A tyrosine on one strand of the target, an Ig-like domain-containing protein from Alphaproteobacteria, stood out in a binding site rich in lysines, arginines, alanines and prolines. A 71-residue minibinder was mutated against this site, with each trial built on the best design so far, called the parent. All structures and effects on binding were computed, and none was tested by experiment.

Target: MLCAVLVLELVPGPARADVWTFETPSENIQCTVGQEVGIQSDITCTIIERSGAPAQPRPADCSSDWGHTFSMREAGPAKVVCTKTSRNKDGFSKADYGITGKFGGFTCHSSRQGLKCTNRDGAGFFLSRKAQKVYPPSGSSTNSGK

Starting binder: MILYYKVDDYEIEAILVSPNNFYVKFEHPDEDGREPYFYIDVSVPPEELTEEVLLAEIEKYLKEIEEEDDV

A model of the two together, with the target as the first chain:
């Protein structure tokens, strides 16, 4: 009895799955919450059209776009990411103005003034065309820099 | 070169990033009472950086961002 040969096709290894994707109604800000087994989730938001000084100083070794992409994990600080700015054309869910969404350890509020996302430490960012801000983790206690 | 100022309720850090430009960091409470960091460019040489210039630039920026934004 011959068994059918199977499928030993090249199955890619575990792929990073994007768990949630959303955008503001104008489609100017797109966010992805990513999750990997055994690793804290992260959120990455990109604002396409923005003005003003970057929300953090550009690093000397950044040769790509700066000030457009923001990232953080469920704990720890938010940061600007040196990466190319692009709008994803795939369907992102609309985060209607006035809505607050919770995505694991992230809380995001969409409004006509901007999109604000914070993590478990209270760190995060606020994004609008005119202003981009980074919030430090809430100073709940001593920094124990030993 | 980093210069520090305290004007009104602002604590300001001005970092000279080129001969005629400062990258200026300050904190300002948002509507939730959180105090995010703000950064603005102030295009003057060091001998022209004054409390009056800093306050004017900060207040101009804050006024601009209070307008509704087409997010």
């Amino acid at each position: 009895m011959l068994c059918a040969v199977l499928v030993l096709e090249l199955v890619p290894g575990p792929a990073r799955a994007d768990v949630w994707t959303f955008e503001t109604p104008s489609e100017n800000i797109q966010c992805t919450v990513g999750q990997e087994v055994g690793i804290q989730s992260d959120i990455t938001c990109t604002i396409i059209e923005r003005s003003g000084a970057p929300a953090q100083p550009r690093p000397a070794d950044c040769s790509s776009d700066w000030g457009h992409t923001f990232s953080m994990r469920e704990a720890g600080p938010a940061k600007v990411v040196c990466t190319k700015t692009s709008r994803n054309k795939d369907g992102f869910s609309k985060a209607d103005y006035g809505i607050t969404g919770k995505f694991g350890g992230f809380t995001c509020h969409s409004s006509r003034q901007g999109l604000k996302c914070t993590n478990r430490d209270g760190a995060g960012f606020f994004l609008s065309r005119k202003a981009q801000k980074v919030y430090p983790p809430s100073g709940s206690s001593t920094n124990s820099g030993k | 070169m980093i210069l520090y100022y305290k004007v009104d309720d602002y604590e300001i850090e001005a970092i000279l990033v080129s001969p005629n430009n400062f990258y200026v960091k300050f904190e300002h409470p948002d509507e939730d009472g959180r105090e995010p960091y703000f950064y603005i460019d102030v295009s003057v040489p060091p001998e022209e950086l004054t409390e009056e210039v800093l306050l004017a630039e900060i207040e101009k920026y804050l006024k601009e961002i209070e307008e509704e934004d087409d997010v």

At the start, binder loop residues Asp30, Arg34 and Pro36 gathered around that tyrosine, Tyr135, while Asp30 and Asp32 formed salt bridges with target Lys116. On the binder's third and fourth strands, Tyr23 and Tyr39 lay against the target's Ala53–Pro57 loop. The binder's helix and acidic tail reached target Arg112 and Arg129–Ala131.

## Trial 1: P36F/V71S

P36F/V71S was predicted to be damaging. Binder Pro36 had rested on target Lys133 and Tyr135, and the terminal Val71 on target Thr24, Ile29, Arg112 and Gly114. The variant could not be placed reliably, but losing proline's rigidity or valine's nonpolar surface may have mattered.

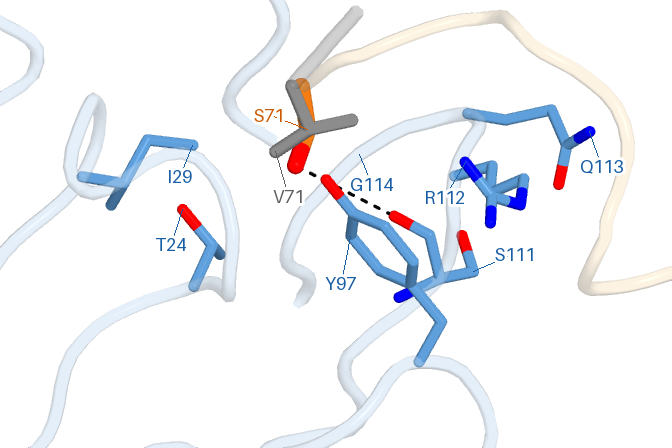
V71S is shown with the old side chain in gray, the new one in orange, and target residues including Thr24, Ile29 and Arg112 in blue. These views use one predicted model apiece and draw its polar contacts as dashes; the discussion ignores those that don't recur across predictions.

## Trial 2: V17E/D41N

With V17E/D41N, the design was predicted to bind far more tightly and became the parent. Position 17, on the binder's second strand, had no lasting target contact before or after. On the fourth strand, Asn41 settled against target Ala53, which aspartate had only grazed, perhaps because a neutral amide is easier to bury beside a methyl group. In the binder's tail, Glu68 and Asp69 also engaged target Arg112, and Asp69 gained a salt bridge to target Arg129.

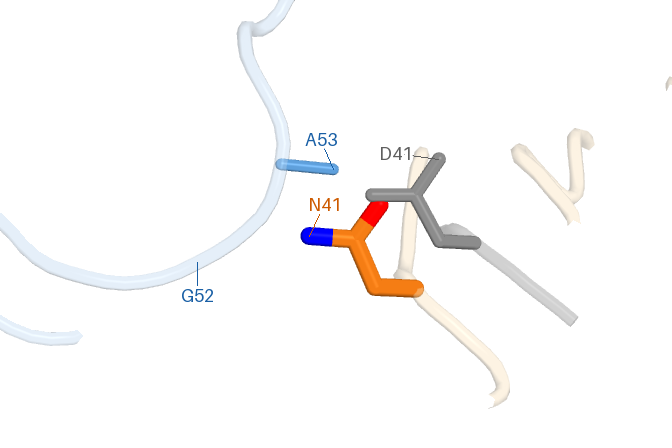
D41N is shown with target Gly52 and Ala53.

## Trial 3: D32W/E68G

D32W/E68G was predicted to be severely damaging. Binder Asp32 had paired with target Lys116, and Glu68 had leaned on target Arg112. No dependable complex emerged, plausibly because two acids were taken from a positively charged site.

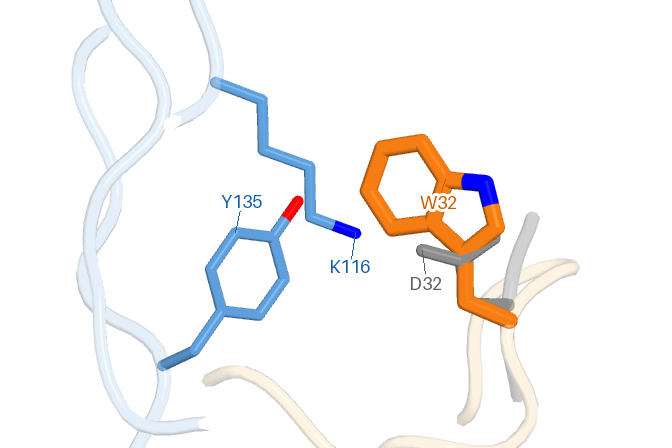
D32W appears with target Lys116 and Tyr135.

## Trial 4: Y39D/E67Q

The Y39D/E67Q variant was predicted to bind much more weakly. Binder Tyr39 had covered target Ala55, Gln56 and Pro57, a job ill suited to a small charged residue. On the helix, glutamine could not reproduce Glu67's salt bridge to target Lys130. Either loss could explain why the binder found no convincing placement.

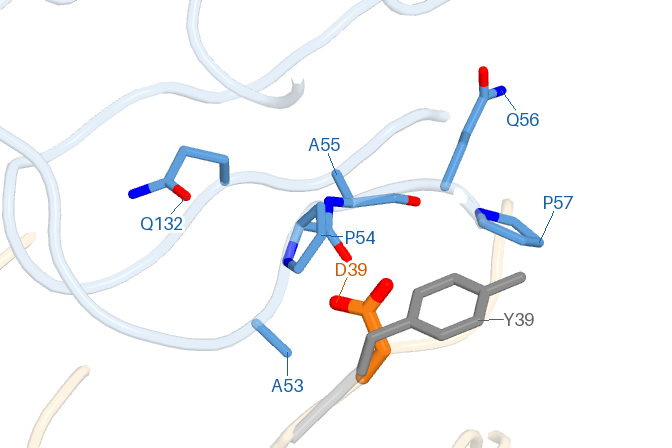
Y39D is laid onto the parent's pose beside target Ala55, Gln56 and Pro57.

## Trial 5: E68V/D70M

Predicted binding was also far weaker with E68V/D70M, and its geometry was uncertain. In the parent's tail, Glu68 had touched target Arg112, and Asp70 had formed a salt bridge with target Arg129. Two hydrophobic replacements probably matched these arginines poorly.

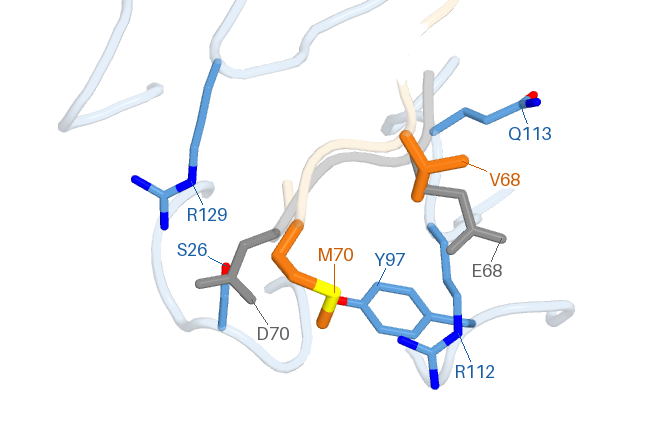
E68V and D70M are shown with target Tyr97, Arg112 and Arg129.

## Trial 6: Y37L/D69T

Y37L/D69T was predicted to be tolerated, with little net change, so the parent stayed. On the binder's fourth strand, Leu37 made a backbone hydrogen bond to target Val134, which tyrosine had only brushed. Thr69 gave up Asp69's hydrogen bonds and its salt bridge to target Arg129. New bonds from binder Tyr61 and Glu68 to the target's Ser128–Lys130 stretch may have compensated.

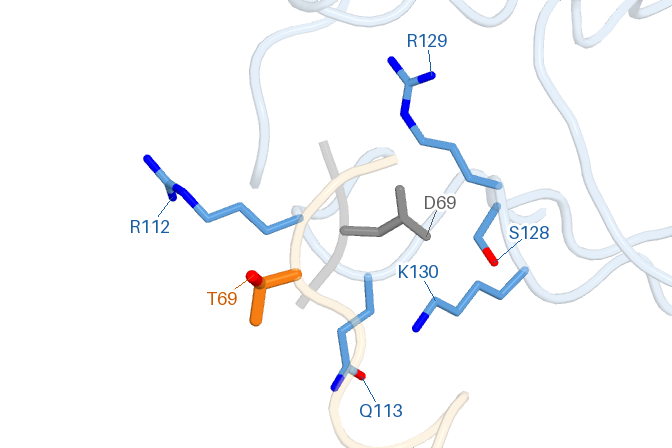
D69T appears with target Arg112, Ser128, Arg129 and Lys130.

## Trial 7: I65V/E67D

The design carrying I65V/E67D was predicted to bind more weakly. Both mutations shortened side chains on the binder's helix. Val65 still touched target Ala131, but Asp67 lost the salt bridge to target Lys130, presumably for lack of reach. Binder Glu68 and Asp69 also lost contacts with target Arg112.

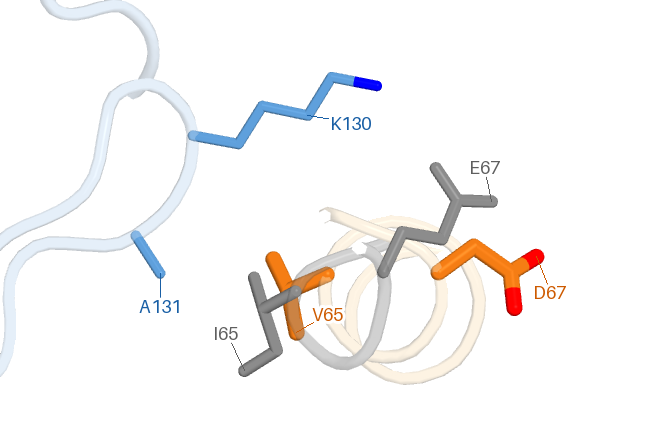
I65V and E67D are shown with target Lys130 and Ala131.

## Trial 8: Y39R/E68D

Y39R/E68D was predicted to be highly damaging and left no trustworthy bound structure. A flexible cation replaced the binder's ring against target Ala55–Pro57, and the acid beside target Arg112 became shorter. Either could have spoiled the fit.

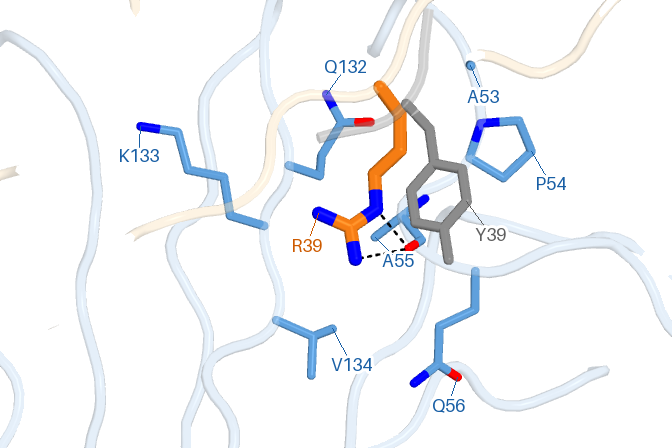
Y39R appears with target Ala55, Gln56 and Val134.

## Trial 9: Y23H/E68S

With Y23H/E68S, the design was predicted to bind far more weakly. Binder Tyr23 had lain against target Ala53 and Pro57 and hydrogen-bonded to the backbone of Pro54 and Gln56. Histidine offered a smaller ring, while serine removed length and charge near target Arg112. Without a reliable complex, the cause remained unclear.

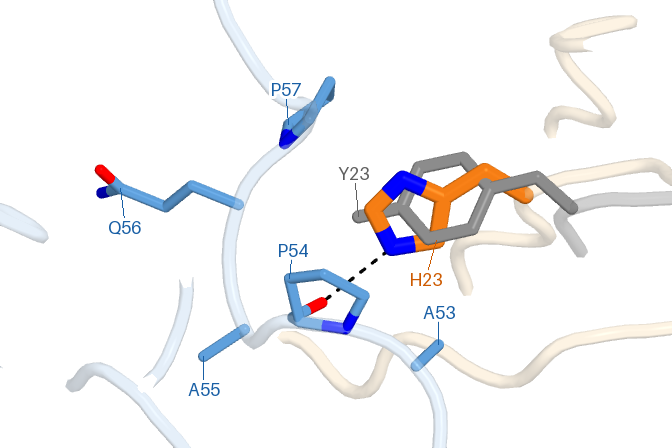
Y23H is shown with the target's Ala53–Pro57 loop.

## Trial 10: I65L/D70E

Weaker binding was predicted for I65L/D70E. Binder Leu65 kept the contact with target Ala131, and Glu70 kept the backbone hydrogen bonds to target Ser26 and Arg129. The salt bridge to Arg129 disappeared, however, suggesting that the longer acid placed its charge less well.

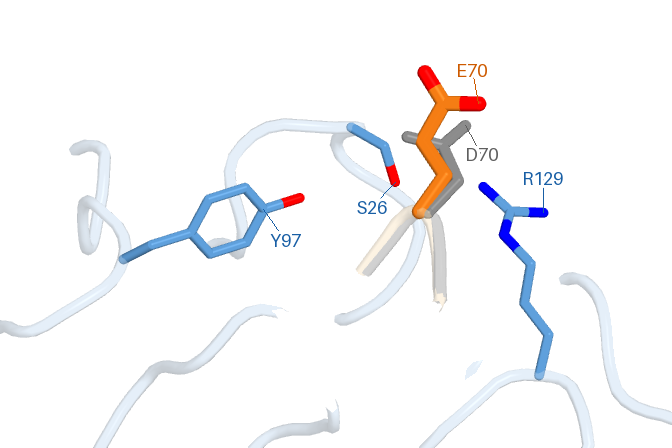
D70E appears with target Ser26, Tyr97 and Arg129.

## Trial 11: Y23L/D69R

Y23L/D69R was predicted to be very damaging, with no clear binding mode. Leucine could not supply binder Tyr23's hydrogen bonds to the target backbone. Arginine at binder position 69 also turned a salt bridge with target Arg129 into a likely repulsion.

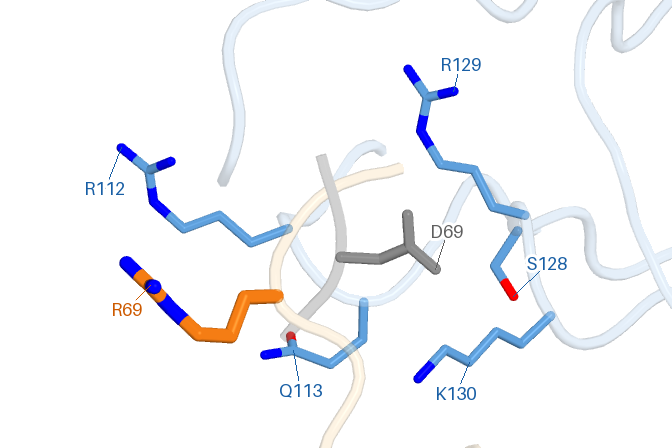
D69R is shown with target Arg112, Arg129 and Lys130.

## Trial 12: F38L/V71L

The F38L/V71L variant was predicted to bind more tightly and became the parent. On the binder's fourth strand, Leu38 rested on target Lys133 as phenylalanine had. Leu71 kept valine's packing against target Tyr97, shed its other contacts and gained a backbone hydrogen bond to target Arg129. Binder Asp70 now paired backbones with target Arg112. This rearranged tail may have outweighed the salt bridges lost by binder Glu67 and Asp69.

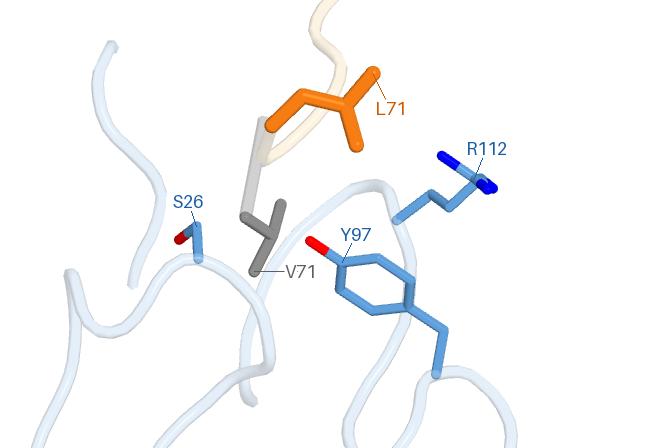
V71L appears with target Ser26, Tyr97 and Arg112, with the old binder laid onto the new pose.

## Trial 13: P36F/D70Y

Much weaker binding was predicted for P36F/D70Y. Binder Phe36 touched target Tyr135 and Pro136 but left Lys133. Tyr70 lost aspartate's backbone pairing with target Arg112 and its salt bridge to Arg129. The whole binder shifted, perhaps to accommodate the rings, and its Asp30 let go of target Tyr135.

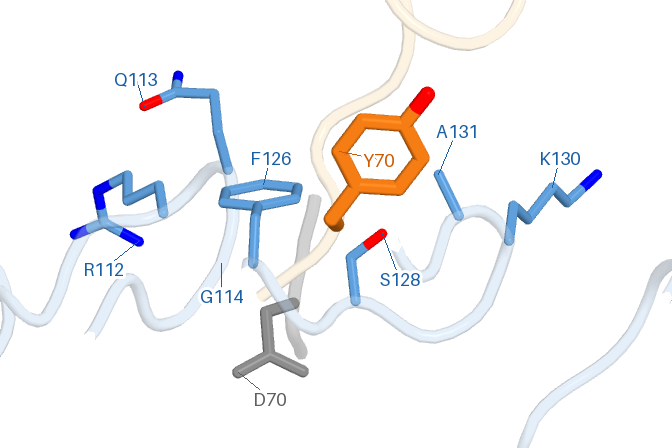
D70Y is shown with target Arg112, Gln113 and Gly114.

## Trial 14: R34H/E64F

R34H/E64F was predicted to be damaging. Binder His34 stayed against target Tyr135 and bonded to Lys116, but lost arginine's hydrogen bonds to the backbone of target Gly122 and Pro136. On the helix, Phe64 engaged target Lys130 more closely than glutamate had, which apparently did not compensate.

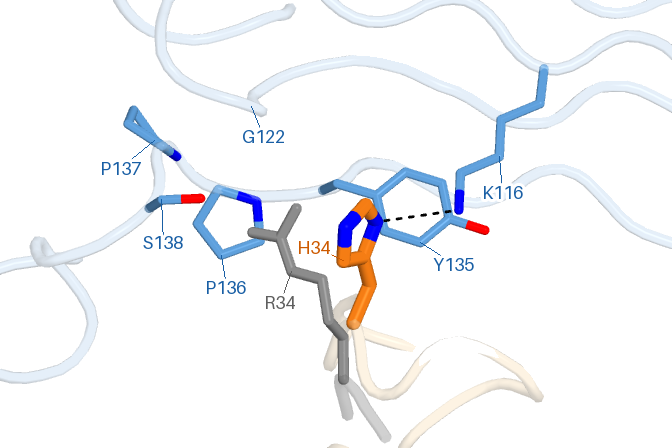
R34H appears with target Lys116, Gly122, Tyr135 and Pro136.

## Trial 15: Y61R/E68L

The Y61R/E68L design was predicted to bind far more weakly, and its position was unresolved. Tyr61, on the binder's helix, had hydrogen-bonded to the backbone of target Lys130, and Glu68 by now bonded to target Ser128, Arg129 and Lys130. Leucine's side chain could make no such bonds, and arginine added a probably unwelcome positive charge.

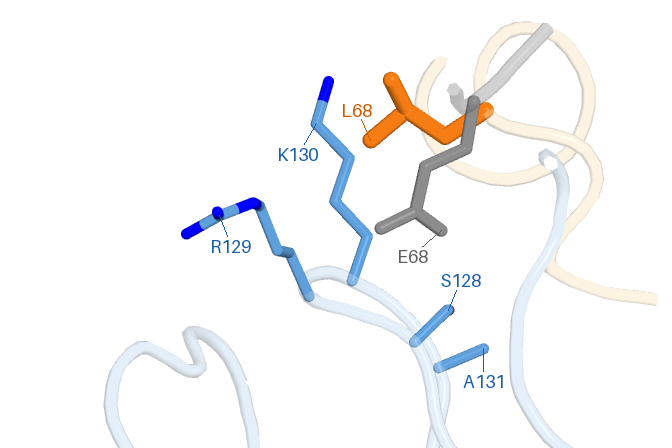
E68L is laid onto the parent's pose beside target Ser128–Ala131.

## Trial 16: Y39F/D70Q

With Y39F/D70Q, predicted binding weakened. Binder Phe39 retained the contact with target Ala55 and added Gln56. Gln70 kept its backbone hydrogen bonds and touched more of the target, but lacked the salt bridge to target Arg129, so charge may have counted for more than extra surface.

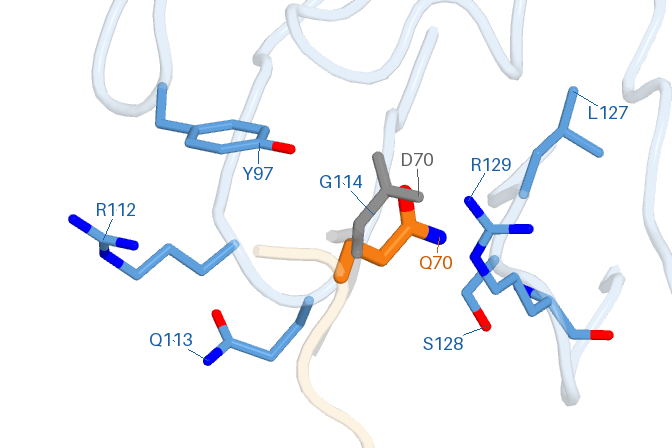
D70Q is shown with target Tyr97, Arg112 and Arg129.

## Trial 17: Y39F/D69E

Y39F/D69E was predicted to be advantageous and was carried forward. Binder Phe39 sat on target Ala55 as tyrosine had, while Glu69 lost aspartate's salt bridge to target Arg112. These contacts did not explain the gain. Because the previous trial shared Y39F, the gap between the two lay in the tail mutations.

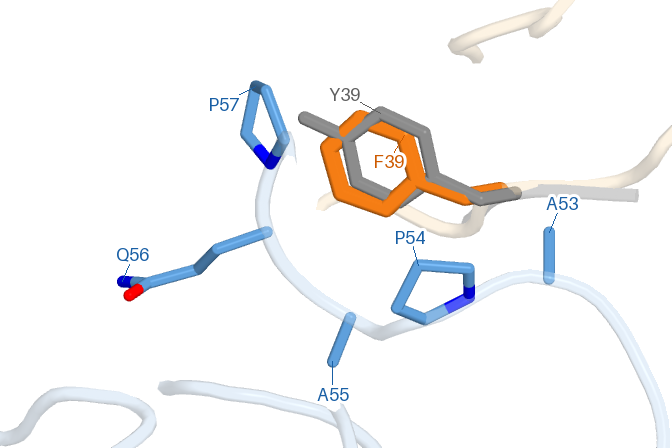
Y39F appears with the target's Ala53–Pro57 loop.

## Trial 18: Y23H/E35M

The Y23H/E35M variant was predicted to bind more tightly and became the parent. Binder His23 kept the hydrogen bond to target Pro54's backbone and lay against Gln56 and Pro57. In the binder's loop, Met35 grazed target Pro136, whereas glutamate had made no lasting contact. Nearby, binder Tyr37 gained a backbone bond to target Val134, which Phe39 now touched too. The contrast with trial 9 cast suspicion on E68S, although the parents differed.

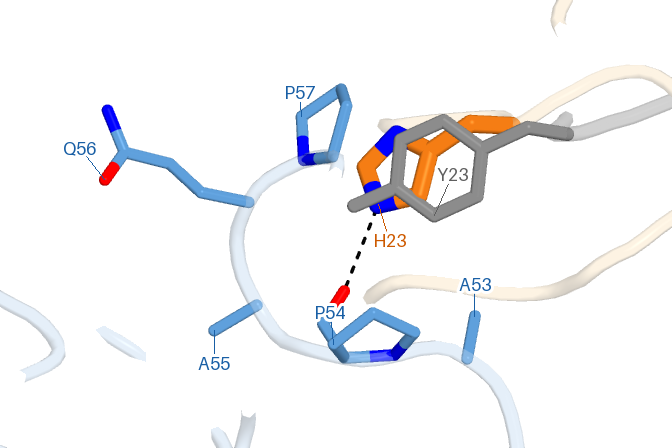
Y23H is shown with target Pro54, Gln56 and Pro57.

## Trial 19: I12V/F39W

I12V/F39W was predicted to be strongly damaging. Position 12, on the binder's second strand, made no consistent target contact in either form. Trp39 hydrogen-bonded to target Ala55 and reached Pro57 but left Val134, while binder His23 lost its packing against target Gln56 and Pro57. The larger ring may have crowded its neighbor, though I12V could also have affected the fold.

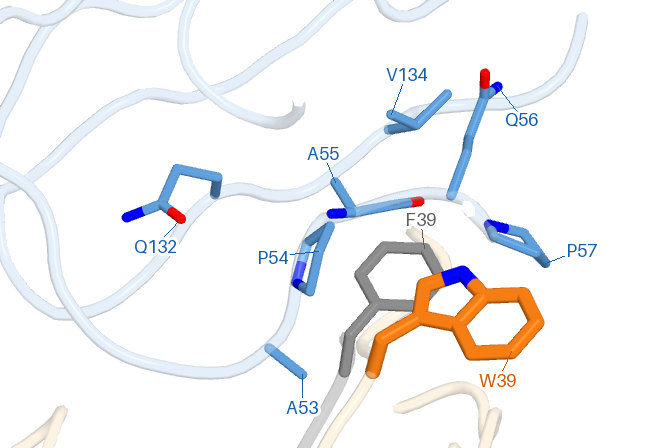
F39W appears with target Ala55, Pro57 and Val134.

## What the target wanted

The best design came from trial 18. It carried V17E/Y23H/E35M/F38L/Y39F/D41N/D69E/V71L and was predicted to bind far more tightly than the starting binder.

Final binder: MILYYKVDDYEIEAILESPNNFHVKFEHPDEDGRMPYLFINVSVPPEELTEEVLLAEIEKYLKEIEEEEDL

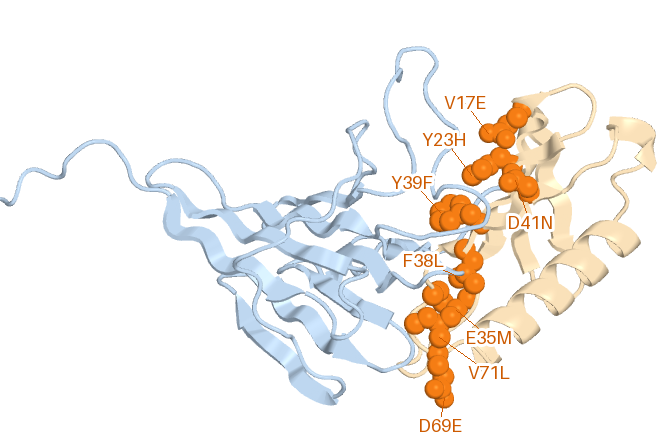
The final complex is shown with the target in pale blue, the binder in pale orange, and side chains that differ from the start as orange spheres.

Mutations came in pairs, so preferences at single positions remained inferences. Against the target's Ala53–Pro57 loop, the predictions favored a hydrogen-bonding ring at binder position 23 (histidine or tyrosine), phenylalanine or tyrosine at 39, and neutral asparagine at 41. Around target Tyr135 and Lys116, they favored keeping the binder's Asp32, Arg34 and Pro36, alongside the unvaried Asp30 and a backbone bond from position 37 to target Val134.

Along target Arg112 and Ser128–Ala131, the favored binder kept Tyr61 and Ile65 on its helix, followed by an acidic tail ending in a hydrophobic residue. Every variant that replaced Glu68 or Asp70 was predicted to bind more weakly, even when the charge was preserved, whereas position 69 accepted glutamate or threonine. The predictions argued against a charge or tryptophan at 39, phenylalanine at 36, and new positive charges facing the target's arginines and lysines.